# Design review: a minibinder against a bacterial DUF1425 domain-containing protein

Target, a bacterial DUF1425 domain-containing protein: MARRWIMLMLTAVFLAACAGTAPNVLHVQAGPGGLSSKKEEINDRGLARRIAFGEVSIRPLDLGSSMEAQVVLQNTSSRDVVFEYRFIWYDAAGFELSTVTSWIPAGLSGKEARGFKSTAPGPNAVSFRCMVRNLRPLTDTGS

Starting minibinder, 65 residues: QNQLDIQHNGFLKIVDKFKKSIRARMAAEGVSDDADIPKYAETDEEVEFMEMYERFLEYRRQQQQ

Predicted complex (target, then binder):
Amino acid sequence: MARRWIMLMLTAVFLAACAGTAPNVLHVQAGPGGLSSKKEEINDRGLARRIAFGEVSIRPLDLGSSMEAQVVLQNTSSRDVVFEYRFIWYDAAGFELSTVTSWIPAGLSGKEARGFKSTAPGPNAVSFRCMVRNLRPLTDTGS
Amino acid sequence: QNQLDIQHNGFLKIVDKFKKSIRARMAAEGVSDDADIPKYAETDEEVEFMEMYERFLEYRRQQQQ
């Protein structure tokens, strides 16, 4: 009688090389008529209990040659939260279009909701990721 | 209007809450130079926010303002 659990042990945990927790991501498809779909990817459940993704709004800019997106982020706790966010835009083939990908410090007071905005880098943008993560000290090397 | 405040979406508002209490402490000692604010952060929460404010200042410097 063979034990099938030997295969699971042989595929067992490779020691994580992660420096920290992956960001929480809102994936947004922006069709010609505006928002066509959205999907949340939650990698940090503790952060998700403090910062929720809210309403997404998209409007055309520059005679339709670009667009602006707004994602509401809501602090669902009574305590102030500080975090980092960024937007990454993509074309229809899935190529990353954004040239500035630095994480941006942000803060929300207790129970505050605020719109966070990004402008598509060009007319080919059809989707974006709105990403949030915990703010880290500049000298944090605690990977 | 403060473009950097809009760009950073409330980060400085939270830091400013802590700066008020620290400035009052500095004033009690006759210190008024805002460059000294990090030296007078006492609580773990104050220290944490001052460290994150330094990250914000470095971000501004990288934008070449």

All structures and outcomes here are computational predictions, not measurements.

## Trial 1: p.Ile14Leu

The thing to know about p.Ile14Leu is that it weakens the predicted interaction relative to the reference, meaning the best design so far, here the starting sequence. Leucine keeps this helix 1 position hydrophobic but moves the side chain's branch point. Neither design has a reliable placement on the target, so no contact explains the loss. Ile14 stays.

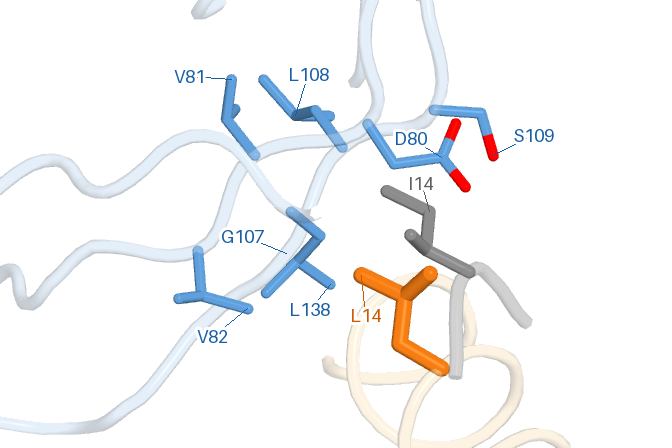
Binder substitution p.Ile14Leu, with the old side chain in gray, the new one in orange, and target residues including Asp80, Val82, Gly107 and Leu138 in blue. Each close-up shows one of several predicted models, with close polar atoms joined by dashes; the discussion ignores those that don't recur across predictions.

## Trial 2: p.Lys13Arg

The substitution p.Lys13Arg is expected to leave binding about as it is. Arginine preserves the positive charge at this helix 1 position, which may be why little changes, although the binding geometry is uncertain with either residue. The reference keeps Lys13.

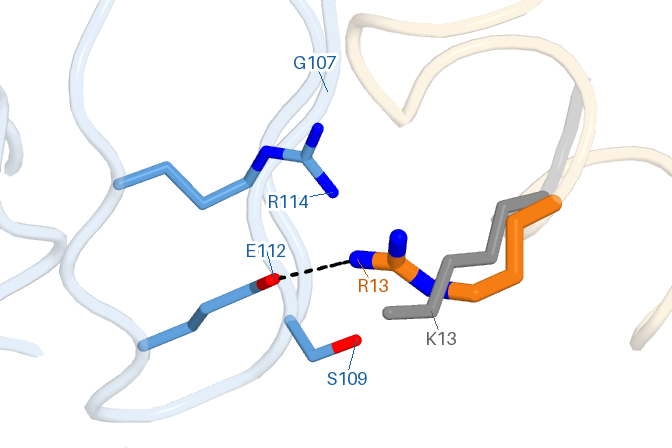
Substitution p.Lys13Arg near target Gly107, Ser109, Glu112 and Arg114, with the old binder laid onto the new pose.

## Trial 3: p.Phe11Pro

In the predictions, p.Phe11Pro appears detrimental to binding. Proline removes an aromatic ring from helix 1 and lacks the amide hydrogen used in helical hydrogen bonds. Either could matter, but neither complex is defined well enough to tell. The reference is unchanged.

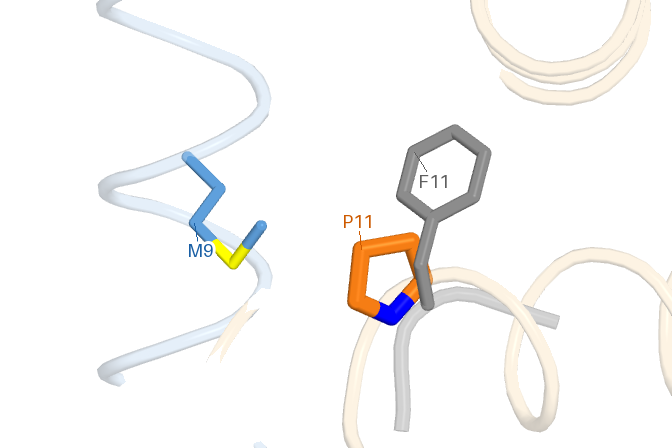
Substitution p.Phe11Pro with target Met9, the old binder superposed on the new pose.

## Trial 4: p.Phe11Ser

The point about p.Phe11Ser is that it weakens the modelled interaction. Serine is small and polar and spares helix 1 the backbone constraint of proline, so the two losses together suggest that the phenyl ring itself is useful. Docking remains too uncertain to name a partner for it, and Phe11 is retained.

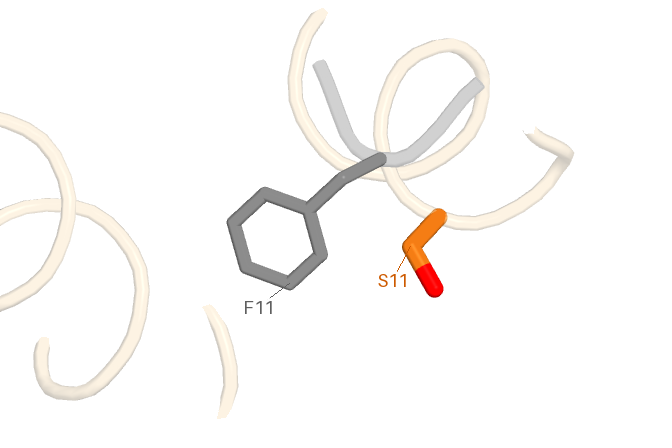
Substitution p.Phe11Ser, with the old binder laid onto the new pose and no target residue close enough to draw.

## Trial 5: p.Arg55Val

The substitution p.Arg55Val is expected to weaken binding. A long, positive side chain in helix 3 becomes a short, β-branched hydrophobic one that is generally less suited to helices. Without a dependable pose for either design, charge, reach and helix stability all remain possible causes. Arg55 stays.

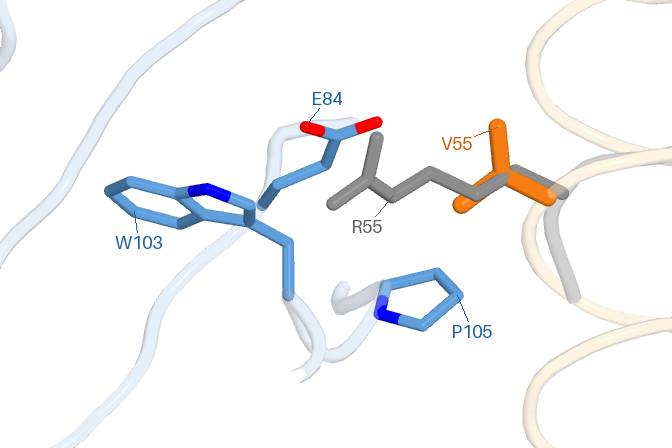
Substitution p.Arg55Val near target Glu84, Trp103 and Pro105, with the old binder overlaid on the new pose.

## Trial 6: p.Ile14Arg

As modelled, p.Ile14Arg appears detrimental to binding. It replaces a compact hydrophobic group in helix 1 with a long, charged one, and no trustworthy contacts are available before or after. Since leucine also loses ground, the position may depend on isoleucine's shape as well as its hydrophobicity. The substitution is dropped.

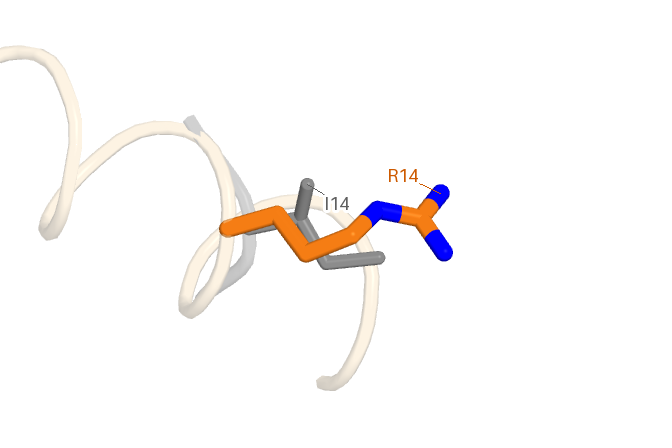
Substitution p.Ile14Arg, with the old binder laid onto the new pose and no target residue within drawing range.

## Trial 7: p.Arg55Asp

The thing to know about p.Arg55Asp is that it weakens the computed interaction. Aspartate shortens this helix 3 side chain and reverses its charge, and the binder's placement remains unresolved. Taken with valine, it suggests that arginine offers something both lack, such as length, positive charge or helical preference. The starting design remains the reference.

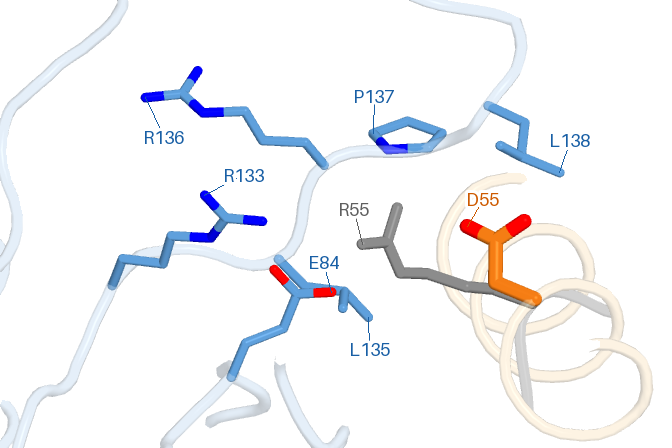
Substitution p.Arg55Asp among target residues including Glu84, Arg133, Arg136 and Leu138.

## Trial 8: p.Asn9Arg

The substitution p.Asn9Arg is expected to improve binding greatly. With Asn9 in helix 1 the binder has no settled position on the target, whereas with Arg9 its contacts can be read.

Arg9's own surroundings do not explain the gain: it lies close to target Arg114, a like charge that would ordinarily repel it. Arginine favors helices more than asparagine does, so a steadier helix 1 is one possible reason. This variant becomes the reference, and Arg9 is carried forward.

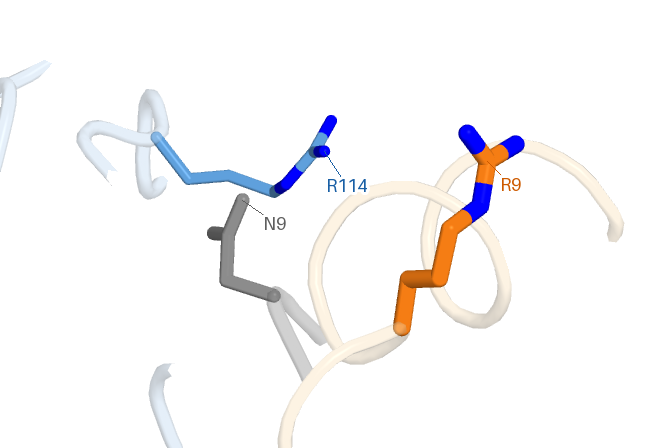
Substitution p.Asn9Arg beside target Arg114, with the old binder superposed on the new pose.

## Trial 9: p.Glu45Lys

In the predictions, p.Glu45Lys appears detrimental to binding. Binder Glu45, in helix 3, hydrogen-bonds to Thr139 in a target loop, while Lys45 finds no consistent partner. Lysine cannot accept a hydrogen bond as a carboxylate does, which plausibly accounts for the loss. Binder Ile14 gains packing against target Gly107, apparently too little to compensate. Glu45 is kept.

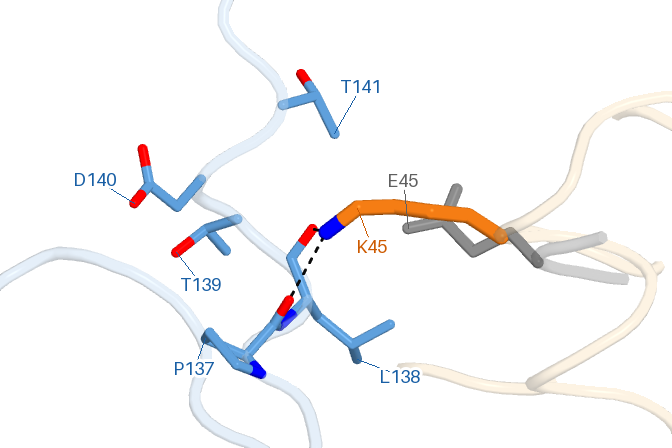
Substitution p.Glu45Lys beside the target stretch from Pro137 to Thr141.

## Trial 10: p.Phe18Met

What matters about p.Phe18Met is that it sharply weakens the predicted interaction. Phe18, in helix 1, has no persistent target contact in the reference, yet with methionine the binder can no longer be placed reliably. Direct contacts do not explain this. The rigid ring may support the binder's own fold in a way that a flexible chain cannot. Phe18 stays.

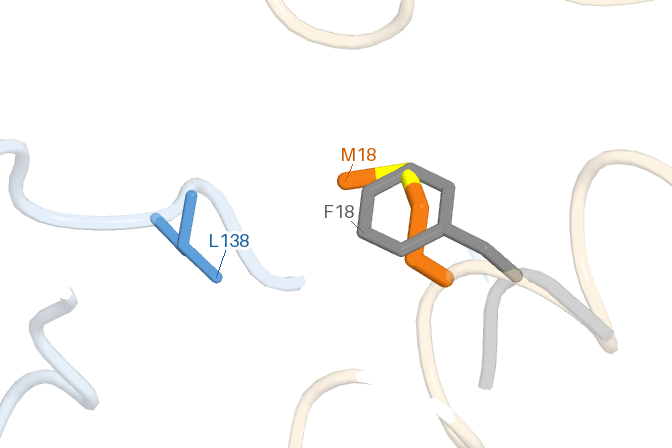
Substitution p.Phe18Met near target Leu138.

## Trial 11: p.Lys19Leu

The substitution p.Lys19Leu is expected to weaken binding. Neither residue at this helix 1 position steadily engages the target, and the packing gained elsewhere, binder Phe56 against target Pro105, offers no reason for a loss. The cost may be indirect, from removing a charge on the binder. The reference keeps Lys19.

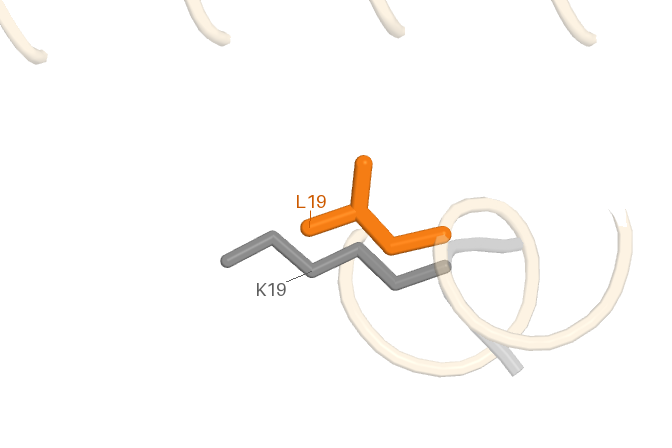
Substitution p.Lys19Leu, with no target residue near enough to show.

## Trial 12: p.Lys13Val

As computed, p.Lys13Val appears highly detrimental to binding. Binder Lys13 only grazes Ser109 in a target loop, but with valine the whole docking arrangement becomes uncertain. So light a contact seems insufficient to explain that. Arginine is tolerated here in the starting design, which suggests that helix 1 prefers a long, positive, helix-friendly residue to a β-branched one. Lys13 is retained.

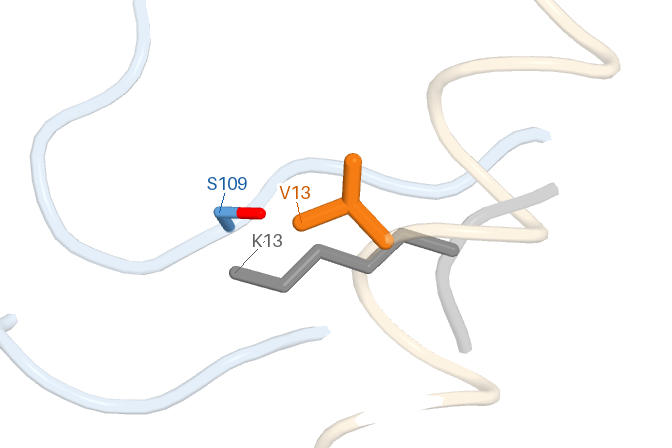
Substitution p.Lys13Val next to target Ser109.

## Trial 13: p.Gln7Val

The thing to know about p.Gln7Val is that it greatly weakens the modelled interaction. From helix 1, binder Gln7 reaches the target's strands, hydrogen-bonding to Tyr85 and the backbone of Lys117 while resting against Phe116. Valine packs against target Tyr85, Ala106 and Phe116, but its side chain cannot form hydrogen bonds.

The binder also shifts. Its His8 loses packing with target Tyr85 and Ala106, along with a hydrogen bond to the Pro105 backbone. Binder Ile6 now packs against target Arg114, and binder Lys13 gains a salt bridge to target Glu112 while approaching the like charge of Arg114. The likely reading is that Gln7's polar bonds hold helix 1 in register, and the new contacts are a poor replacement. Gln7 stays.

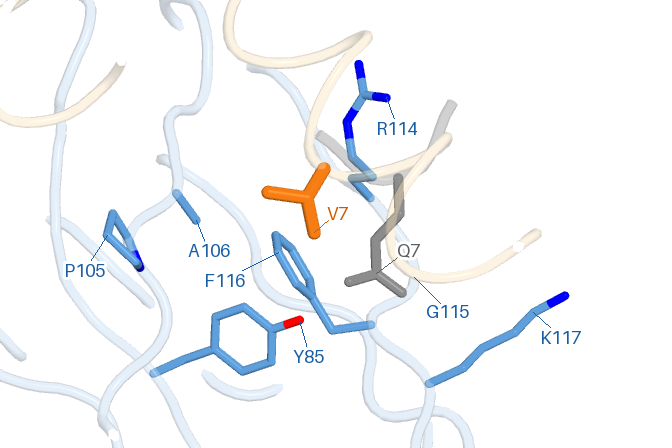
Substitution p.Gln7Val among target residues including Tyr85, Ala106, Phe116 and Lys117.

## Trial 14: p.Phe11Met

The substitution p.Phe11Met is expected to weaken binding severely. In the reference, Phe11 of helix 1 lies against Pro105 and Ala106 on a target strand, whereas the methionine variant has no dependable pose. Methionine is sizeable and nonpolar, so hydrophobicity alone seems inadequate. A flat ring may cover these small residues better, in keeping with the earlier proline and serine losses. The reference is unchanged.

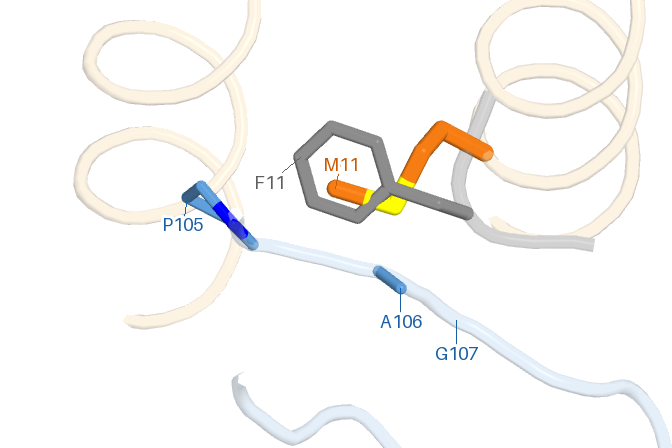
Substitution p.Phe11Met beside target Pro105, Ala106 and Gly107.

## Trial 15: p.Phe49Val

In the predictions, p.Phe49Val appears beneficial to binding. Binder Phe49, in helix 3, touches target Val82 and Leu138, and the smaller valine keeps only Leu138. Packing is redistributed around it: binder Phe11 gains target Val82, binder Ile14 gains target Gly107, and binder Glu45 gains target Leu138.

In exchange, Phe11 leaves target Pro105, Ile14 leaves target Leu138, and binder Arg55 loses its hydrogen bond to the backbone of target Trp103. A reasonable inference is that the ring at position 49 occupies space near Val82 that helix 1 can use better. This variant, carrying Arg9 and Val49, becomes the reference.

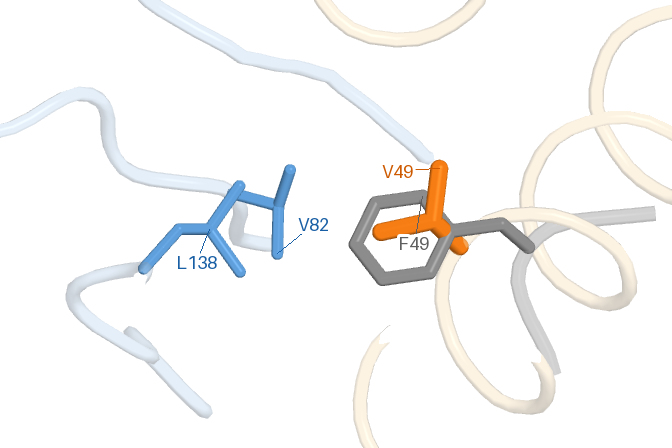
Substitution p.Phe49Val with target Val82 and Leu138.

## Trial 16: p.Phe11Ser

The point about p.Phe11Ser in this reference is that it greatly weakens the predicted interaction. Binder Phe11, in helix 1, now packs against target Val82, Ala106 and Gly107, and its backbone hydrogen-bonds to that of Gly107. With serine, the binder's placement becomes unreliable. Serine could in principle make the same backbone bond, so the ring's packing probably holds the backbones together. Phe11 is kept.

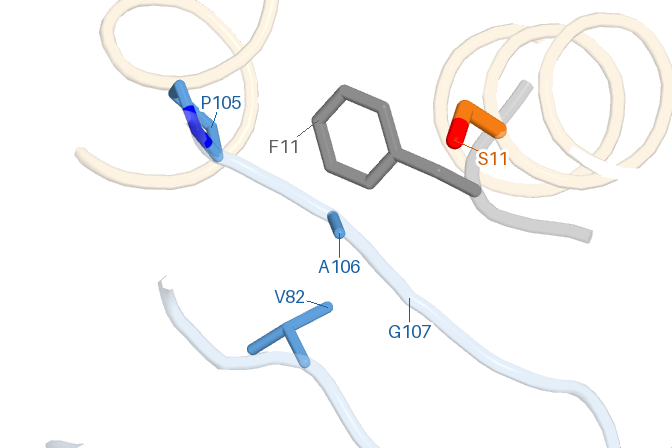
Substitution p.Phe11Ser near target Val82, Pro105, Ala106 and Gly107, with the variant laid onto the earlier design's pose.

## The best design

The best-ranked variant is p.Asn9Arg + p.Phe49Val. It is predicted to bind far better than the starting design, and its interface is modelled with confidence.

Final sequence: QNQLDIQHRGFLKIVDKFKKSIRARMAAEGVSDDADIPKYAETDEEVEVMEMYERFLEYRRQQQQ

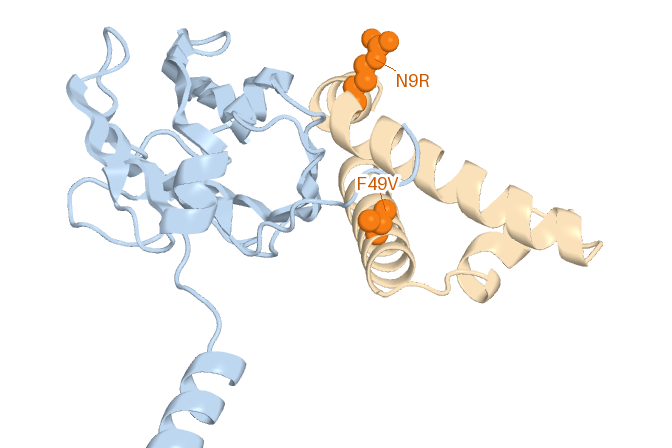
The whole final complex, with the target in pale blue, the binder in pale orange, and the side chains that differ from the start as orange spheres.

## What this target wants from a binder

The predictions favor a binder whose helices 1 and 3 cover a nonpolar patch around target Val82, Pro105, Ala106, Gly107 and Leu138, with polar partners at its edges.

On helix 1, the clearest preferences are a hydrogen-bonding glutamine at position 7, for target Tyr85 and the Lys117 backbone, and phenylalanine at position 11, where proline, serine and methionine all do worse. Binder His8 bonds to the target Pro105 backbone, and the backbone of binder Ile6 to target Arg114. Further along, hydrophobic Ile14 covers target Asp80, Val82 and Gly107, binder Lys17 forms a salt bridge with Asp80, and binder Phe18 meets target Leu138.

On helix 3, the models favor a small hydrophobic valine at position 49 against target Leu138, and a hydrogen-bond acceptor at position 45 for target Thr139. Complementary charges pair binder Glu48 with target Arg136 and binder Arg55 with target Glu84. Binder Met52, Phe56 and Tyr59 together pack over target Val82, Phe83, Ile104 and Pro105. Positions 6, 8, 17, 48, 52, 56 and 59 are never varied, so their roles rest on modelled contacts alone.

The predictions disfavor trading the polar anchor at position 7 for hydrophobic packing, removing the rings at 11 or 18, reversing the charge at 45, and a bulky ring at 49. The replacements tried at 14 and 55 also do worse, though only the starting design is tested there. Finally, the predictions favor keeping binder Arg9, Lys13 and Lys19, long, positive residues whose value is not explained by direct contacts.